# Redesigning an antibody against a STAS/SEC14 domain-containing protein

The target is a STAS/SEC14 domain-containing protein from Endozoicomonadaceae.

Target sequence: MKTVADVNAIQMRGWPQVELEFVRQASDDEALQWLEDMNGLLARKQPFVMLIHARPNSQFSPEARKALGLWFKEQRANLGQYCLGVARLVDNVEQGQRVVGEKMQAAMPFPMMAVTSVHAANHWLRQQLN

Starting antibody Fv, numbered sequentially along each chain: VH: QVQLLESGAELARPGASVKLSCKASGYTFTNYNMQWVRQRPGQGLEWIGAILIFNGETRYSQKFKGKATLTADTSSSTASMQLSSLASEDSAVYYCARGNFPLLYWGQGTSVTVSS VL: DIQMTQSPSSLSASLGGKVTITCKANQDINHLLAWYQHKPGKGPRLLIYYTILKRSGISSRFSGSGSGRDYSFSISNLEPEDAATYYCLQFKSDPLTFGGGTKLEIK

The predicted pose of the binder on its target:
Amino acid sequence: MKTVADVNAIQMRGWPQVELEFVRQASDDEALQWLEDMNGLLARKQPFVMLIHARPNSQFSPEARKALGLWFKEQRANLGQYCLGVARLVDNVEQGQRVVGEKMQAAMPFPMMAVTSVHAANHWLRQQLN
Amino acid sequence: QVQLLESGAELARPGASVKLSCKASGYTFTNYNMQWVRQRPGQGLEWIGAILIFNGETRYSQKFKGKATLTADTSSSTASMQLSSLASEDSAVYYCARGNFPLLYWGQGTSVTVSS
Amino acid sequence: DIQMTQSPSSLSASLGGKVTITCKANQDINHLLAWYQHKPGKGPRLLIYYTILKRSGISSRFSGSGSGRDYSFSISNLEPEDAATYYCLQFKSDPLTFGGGTKLEIK
Repeated sequence: MKTVADVNAIQMRGWPQVELEFVRQASDDEALQWLEDMNGLLARKQPFVMLIHARPNSQFSPEARKALGLWFKEQRANLGQYCLGVARLVDNVEQGQRVVGEKMQAAMPFPMMAVTSVHAANHWLRQQLN
Repeated sequence: QVQLLESGAELARPGASVKLSCKASGYTFTNYNMQWVRQRPGQGLEWIGAILIFNGETRYSQKFKGKATLTADTSSSTASMQLSSLASEDSAVYYCARGNFPLLYWGQGTSVTVSS
Repeated sequence: DIQMTQSPSSLSASLGGKVTITCKANQDINHLLAWYQHKPGKGPRLLIYYTILKRSGISSRFSGSGSGRDYSFSISNLEPEDAATYYCLQFKSDPLTFGGGTKLEIK
């Protein structure tokens, strides 16, 4: 098994269910590359859903979080049009309430749901694609 | 490692057409836009347009509509730009660049000279 | 179309000094601005994106700032290799537009 330093900080694969994992804190270059990859998905102009899992200690630097916020502001309309749902994989219900709360859902241009298992995620995301 | 290798220098007469190519390697070609930029002698950089490799959709600066035509061949990982009805003001260095936002990787440039 | 006014167009500075280059947009570009270094015979090199974020391997001597319509780029502790032409690029909307460029000479 590779060490944490040996694996990509951000792992994204699959279509039309995009599976995104934040494994460790990304460098600013890794964050930039991921934003470019997200722009590539949006440029397809086709519906998709996302399953997101953020591991502990995977938050971006303050500068990269600002870039993400600016990116999100610009892509908000495209996300609303093409991203049909986002499932956040969390450890428990309490974490789910913190990361997918009423304020977060109101701020997002797509439906969000916290899930505690991959099976629940897959079930809900398939419903969003139909 | 991402590389963009552009085709060699072109010498053309007014009214002719040329096709410039940009061969990509080191990444999944269909995942990114290819963009084109020119620089005329003594001038700054100008954006020409972009092609979304995934589906072939193109965008052009208004100045270059009708002048430039962008295409891509996924089997050879090659993006191309055809410049038509060449005039002396089309003499420039032309760059391909990979990037959905911003332009991260650039080719080395192709010089096009239009002379009578 | 978003127009970028970059100044100065040329600049001469001493080794170890500091220079600042500005770009002004004719409308708000929401920090969606990059800075490039361009040397003859090579493709442009991305230095800074989203106004402030440096590419890996770019010296801490380079920095960017700004918001709204007004953006700045600075190089401190100038070295001979910094001699180049520098461009801003707005990437908020099509057509993508560059500033007119700033040719930096190190004397």

All structures and binding effects here are predicted by computation, not measured in a lab.

## 1. VH F54I + VL L53N

With VH F54I + VL L53N installed, the antibody is predicted to be a far inferior binder. Originally, VH F54 rests against target R44 and Q46, and VL L53 against target D28 and E63. The variant has no reliable modelled placement. Losing either the aromatic ring or leucine's nonpolar surface could be responsible, and this design cannot separate the two.

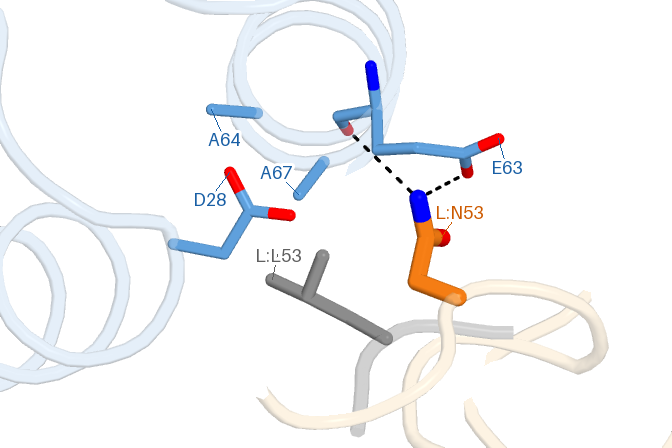
VL L53N near target D28, E63, A64 and A67, with the old side chain in gray, the new one in orange and target residues in blue. These views use one predicted model apiece and draw its polar contacts as dashes; the text goes by what most predictions agree on, which may be fewer bonds.

## 2. VH F54Y

For VH F54Y, the computed binding verdict is strongly unfavorable. Tyrosine adds only a hydroxyl to the ring lying against target R44 and Q46, yet the binding geometry becomes uncertain. The contacts do not explain so large a loss.

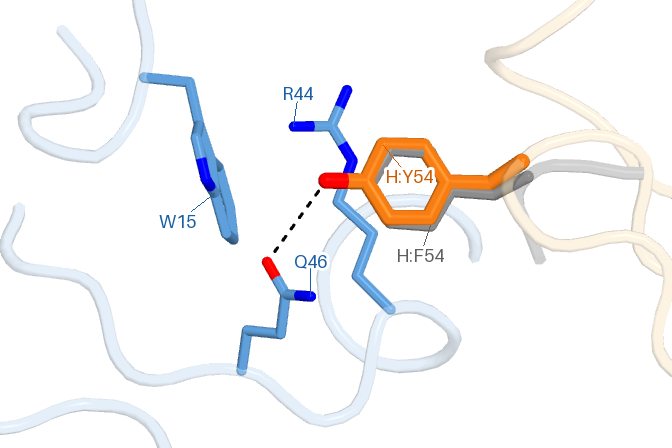
VH F54Y beside target W15, R44 and Q46.

## 3. VH Y105Q

Introducing VH Y105Q sharply decreases predicted affinity. This CDR-H3 tyrosine only grazes target Q33, and the glutamine's contacts cannot be trusted. The ring may help support its own loop, since its direct contact seems too slight to account for the drop.

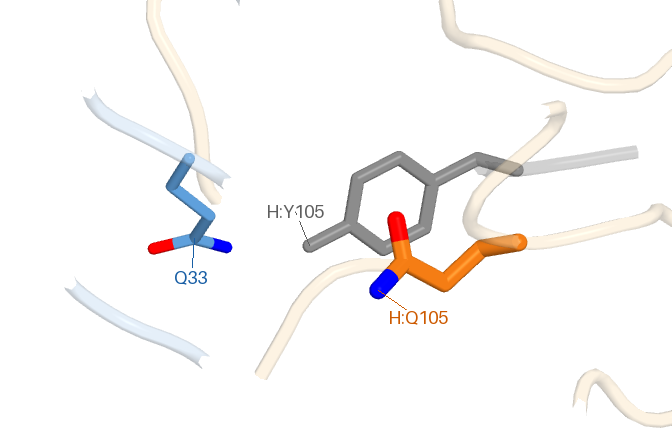
VH Y105Q beside target Q33.

## 4. VH Y32Q

After VH Y32Q, predicted affinity is diminished versus the running best. The CDR-H1 tyrosine hydrogen-bonds to target Q33 and D37 while leaning on E36. Glutamine can also form hydrogen bonds, but probably lacks the reach and flat surface for this job. Where it would sit is unclear.

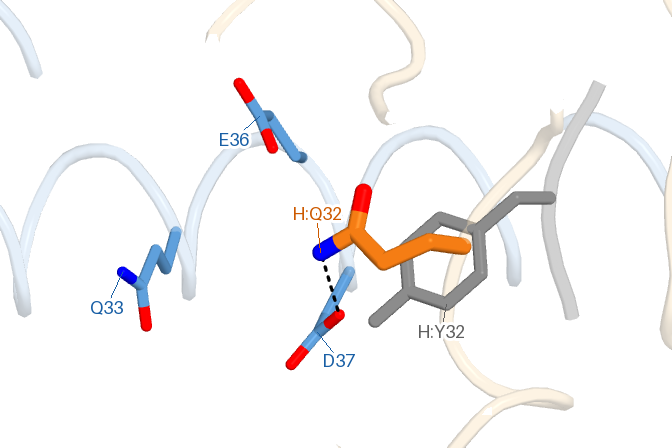
VH Y32Q with target Q33, E36 and D37.

## 5. VH L52Q

With VH L52Q in place, the antibody is expected to be a much poorer binder. The CDR-H2 leucine touches the methyl group of target A43, and the variant yields no dependable complex. A polar amide is plausibly a poor partner for that nonpolar spot.

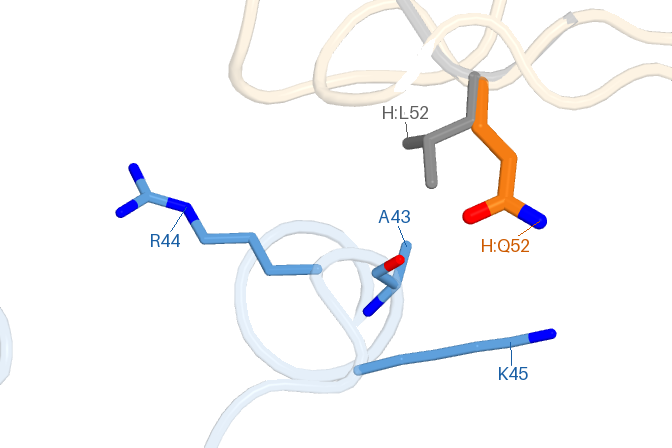
VH L52Q near target A43, R44 and K45.

## 6. VL S56F

Looking at VL S56F, the predicted verdict is heavily unfavorable. This CDR-L2 serine sits against target D29 and hydrogen-bonds to it through the backbone. Phenylalanine has the same backbone, but its bulk may prevent that close approach. The modelled complex is too uncertain to confirm this.

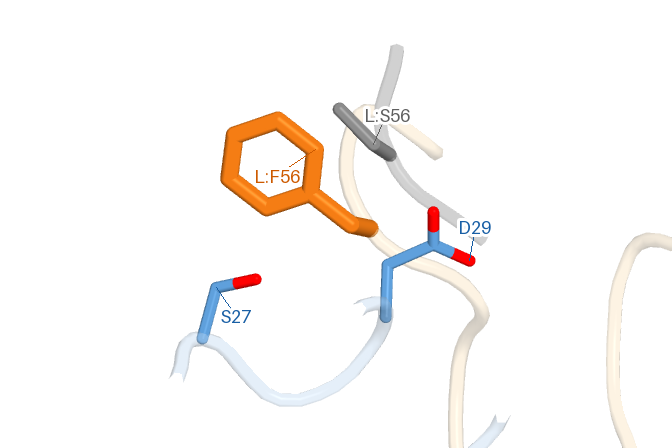
VL S56F beside target S27 and D29.

## 7. VL H31Y

Introducing VL H31Y greatly lowers computed affinity. Histidine in CDR-L1 lies against target L70. Tyrosine might seem a reasonable neighbor for leucine, but the variant cannot be placed with confidence, perhaps because the larger ring does not fit.

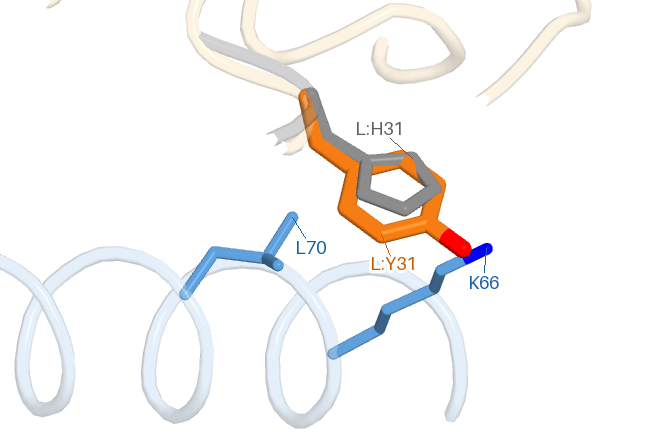
VL H31Y, laid onto the earlier design's pose, with target K66 and L70.

## 8. VH F54I

After VH F54I, modelled affinity falls far below the running best. This isolates one change from design 1 and shows that it is damaging by itself. No trustworthy new contacts emerge, but branched isoleucine probably cannot reproduce the flat face that phenylalanine offers target R44 and Q46.

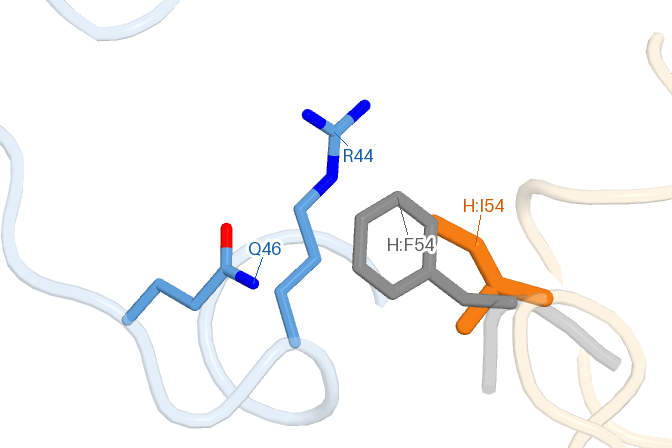
VH F54I beside target R44 and Q46.

## 9. VH R98K

With VH R98K installed, the prediction is a far weaker binder. The CDR-H3 arginine forms a salt bridge with target E36. Lysine keeps the positive charge, yet leaves the complex poorly defined, suggesting that arginine's reach or its forked hydrogen-bonding head also matters.

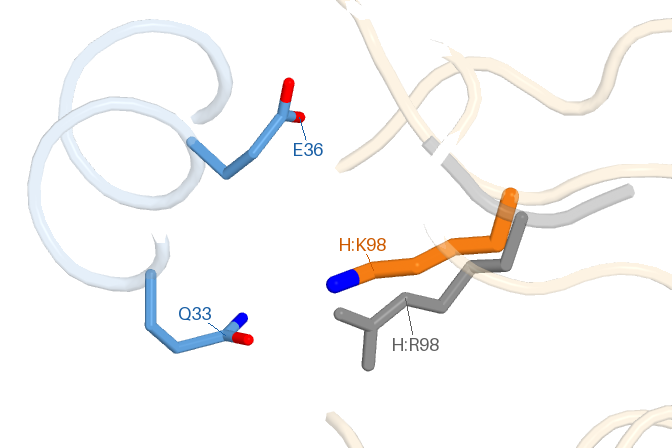
VH R98K with target Q33 and E36.

## 10. VH Y32R

For VH Y32R, the modelled verdict is very unfavorable. A positive charge looks attractive near target E36 and D37, but no convincing arrangement replaces tyrosine's hydrogen bonds to target Q33 and D37. Together with design 4, this suggests the site prefers a hydroxyl held on a rigid ring to a flexible polar chain.

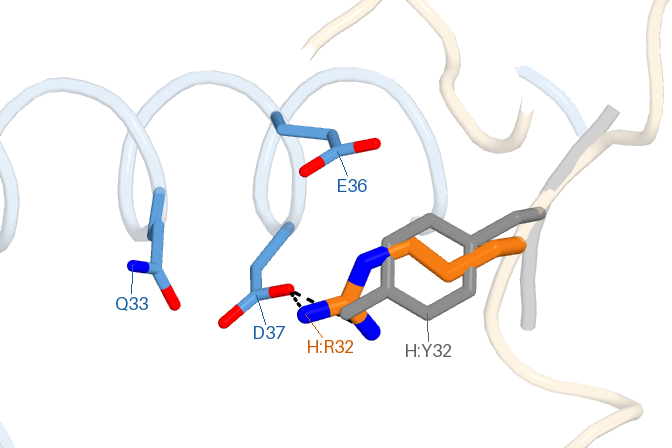
VH Y32R with target Q33, E36 and D37.

## 11. VH G99L + VL S56T

Introducing VH G99L + VL S56T steeply reduces predicted affinity. VH G99 only brushes target E36, while VL S56 bonds to target D29, and neither replacement has a reliable position. Leucine could crowd CDR-H3, or threonine's extra methyl could disturb the approach to D29. Neither change can be blamed individually.

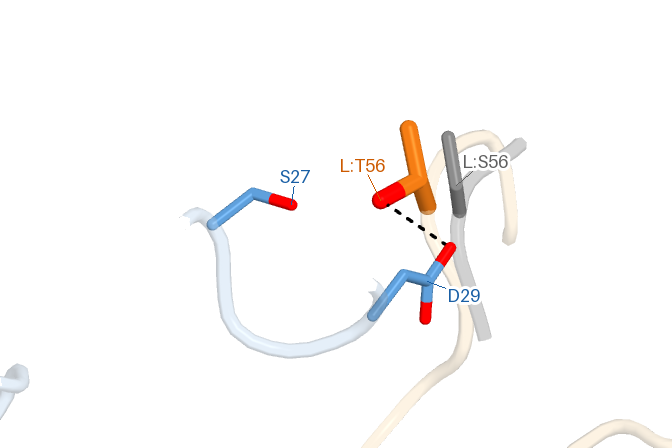
VL S56T beside target S27 and D29.

## 12. VL L32E

After VL L32E, expected affinity is greatly diminished versus the running best, which remains the starting antibody. This CDR-L1 leucine lies against target E74. The new geometry is unresolved, but repulsion between two glutamates is a likely cause, and the added charge might also disturb the salt bridge from VL K92 to target E74.

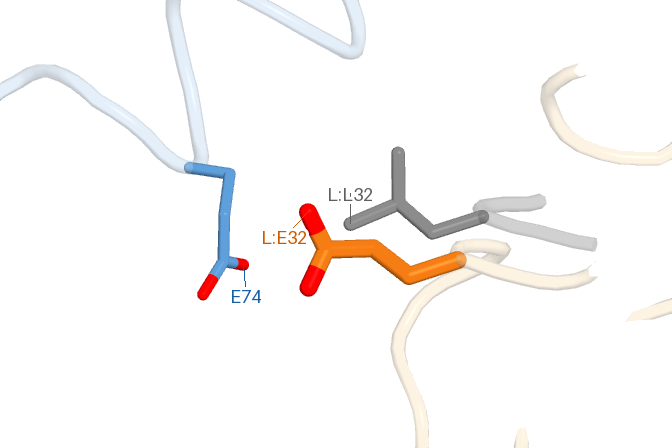
VL L32E beside target E74.

## 13. VH F101G + VL I52F

With VH F101G + VL I52F installed, the antibody is predicted to be a far superior binder. In CDR-L2, isoleucine only skims target E63 and K66, whereas phenylalanine settles against both and reaches L70. VH position 101 makes only glancing contact with target E36 and N39, before and after. Elsewhere, VH L104 gains contact with target E36, and VL Y50 with target L32.

The new ring plausibly helps by covering a leucine and the hydrocarbon stems of two charged residues. Glycine may also let CDR-H3 settle differently, so the credit belongs to the pair. Both changes are carried forward in the new running best.

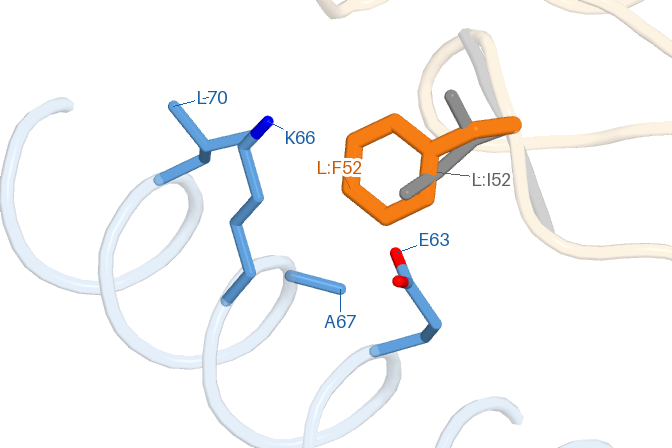
VL I52F with target E63, K66, A67 and L70.

## 14. VH R98Q

Looking at VH R98Q, the computed verdict is strongly unfavorable. In the running best, the arginine hydrogen-bonds to target Q33, while the shorter, neutral glutamine makes no lasting contact. The backbone hydrogen bond from VH N100 to target N39 disappears too, as does the bond from VL Y49 to the backbone of target D28. Arginine may therefore help position the wider interface, and it stays.

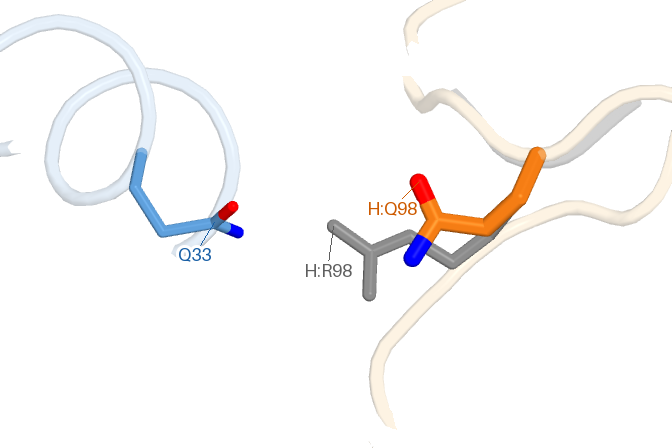
VH R98Q beside target Q33.

## 15. VH L52F

Introducing VH L52F increases predicted affinity. Leucine touches only target A43, but phenylalanine spans G40, A43 and R44. Glycine and alanine leave a low patch on the target helix that a broad ring seems well suited to cover. A preference for nonpolar surface would also fit the loss with glutamine in design 5. This change joins the running best.

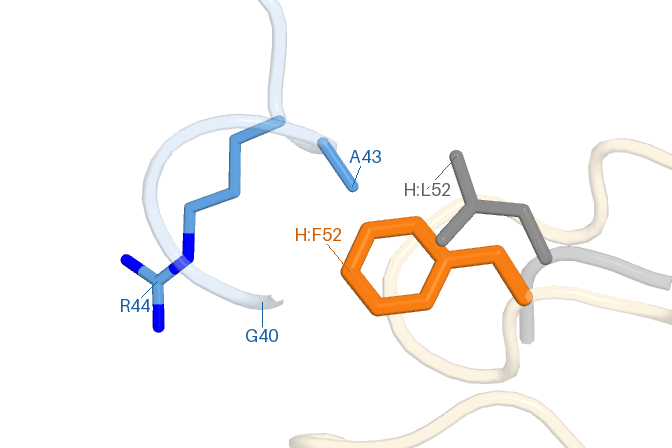
VH L52F with target G40, A43 and R44.

## 16. VH F54Y + VH P102A

After VH F54Y + VH P102A, predicted affinity is roughly retained from the running best. Tyrosine keeps the contact with target R44 and adds a hydrogen bond to Q46, while VH position 102 trades a faint touch on target L32 for one on E36.

Other contacts reshuffle. VH Y105 gains a hydrogen bond to target Q33 as VH Y32 loses its own. Target D29 gains a salt bridge with VL R55 and a hydrogen bond with VL S56, while VL Y49 loses its bonds to target D28 and D29. These exchanges may cancel out.

VH F54Y alone fares badly in design 2, so its effect appears to depend on context, whether VH P102A or the changes adopted since. The pair is not kept.

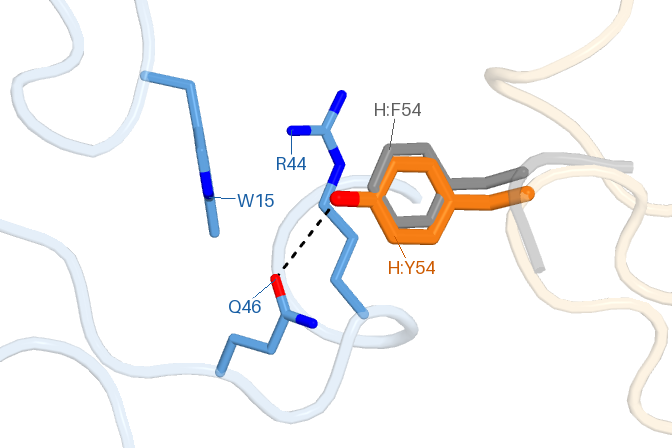
VH F54Y with target W15, R44 and Q46.

## 17. VL Y50F

With VL Y50F in place, the antibody is expected to be a roughly equivalent binder. Without its hydroxyl, the CDR-L2 ring still meets target A67, L70 and W71 but no longer reaches target L32 and L35. VL F52 picks up target A67, which may compensate. The ring seems to do most of the work, and the running best keeps its tyrosine.

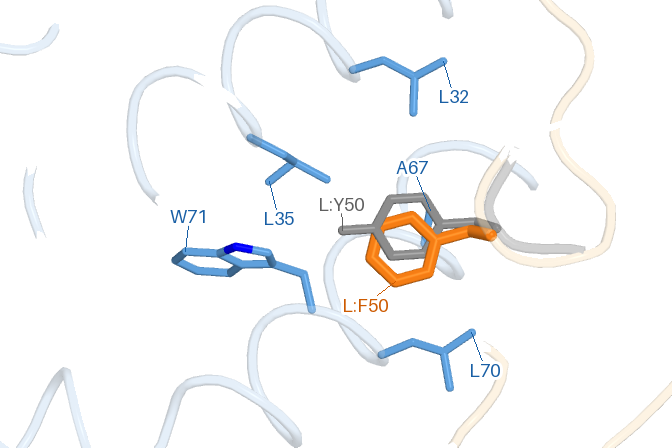
VL Y50F with target L32, L35, A67, L70 and W71.

## The overall best design

Design 15 is the overall best. It carries VH L52F + VH F101G + VL I52F and is predicted to bind far better than the starting antibody, with a confidently modelled interface.

Final sequence: VH: QVQLLESGAELARPGASVKLSCKASGYTFTNYNMQWVRQRPGQGLEWIGAIFIFNGETRYSQKFKGKATLTADTSSSTASMQLSSLASEDSAVYYCARGNGPLLYWGQGTSVTVSS VL: DIQMTQSPSSLSASLGGKVTITCKANQDINHLLAWYQHKPGKGPRLLIYYTFLKRSGISSRFSGSGSGRDYSFSISNLEPEDAATYYCLQFKSDPLTFGGGTKLEIK

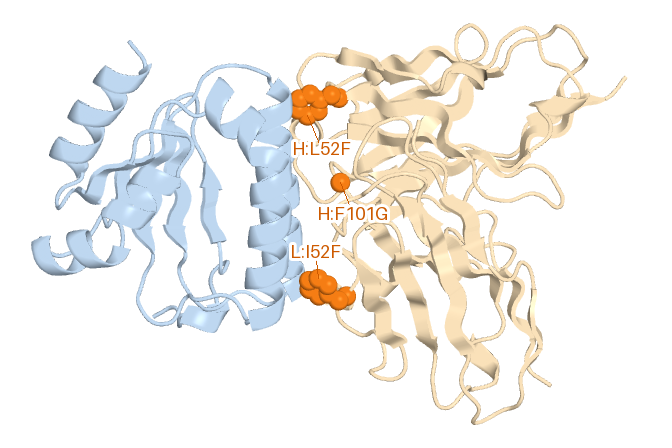
The whole final complex, with the target in pale blue, the binder in pale orange and side chains that differ from the start as orange spheres.

## What this target wants from a binder

The predictions favor aromatic rings laid against the target's helices. Phenylalanine at VH 52 covers target G40, A43 and R44, and is the only gain traced to a single change. Phenylalanine at VL 52 covers target E63, K66 and L70, and is favored together with glycine at VH 101. VL 50 accepts tyrosine or phenylalanine against target A67, L70 and W71. At VH 54, beside target R44, phenylalanine is the safer ring.

They also favor keeping specific polar anchors: tyrosine at VH 32 for target Q33 and D37, and arginine at VH 98 for target Q33 and E36. Serine at VL 56, histidine at VL 31 and tyrosine at VH 105 are best retained. VH N100, VL Y49 and VL K92 supply further polar contacts, though no design tests them.

The changes to avoid, by these predictions, are glutamine at VH 52, a negative charge facing target E74, and a bulky ring beside target D29. Even a conservative swap such as VH R98K can be costly. Both predicted improvements leave the anchors in place and enlarge a nonpolar side chain that had only limited contact with the target.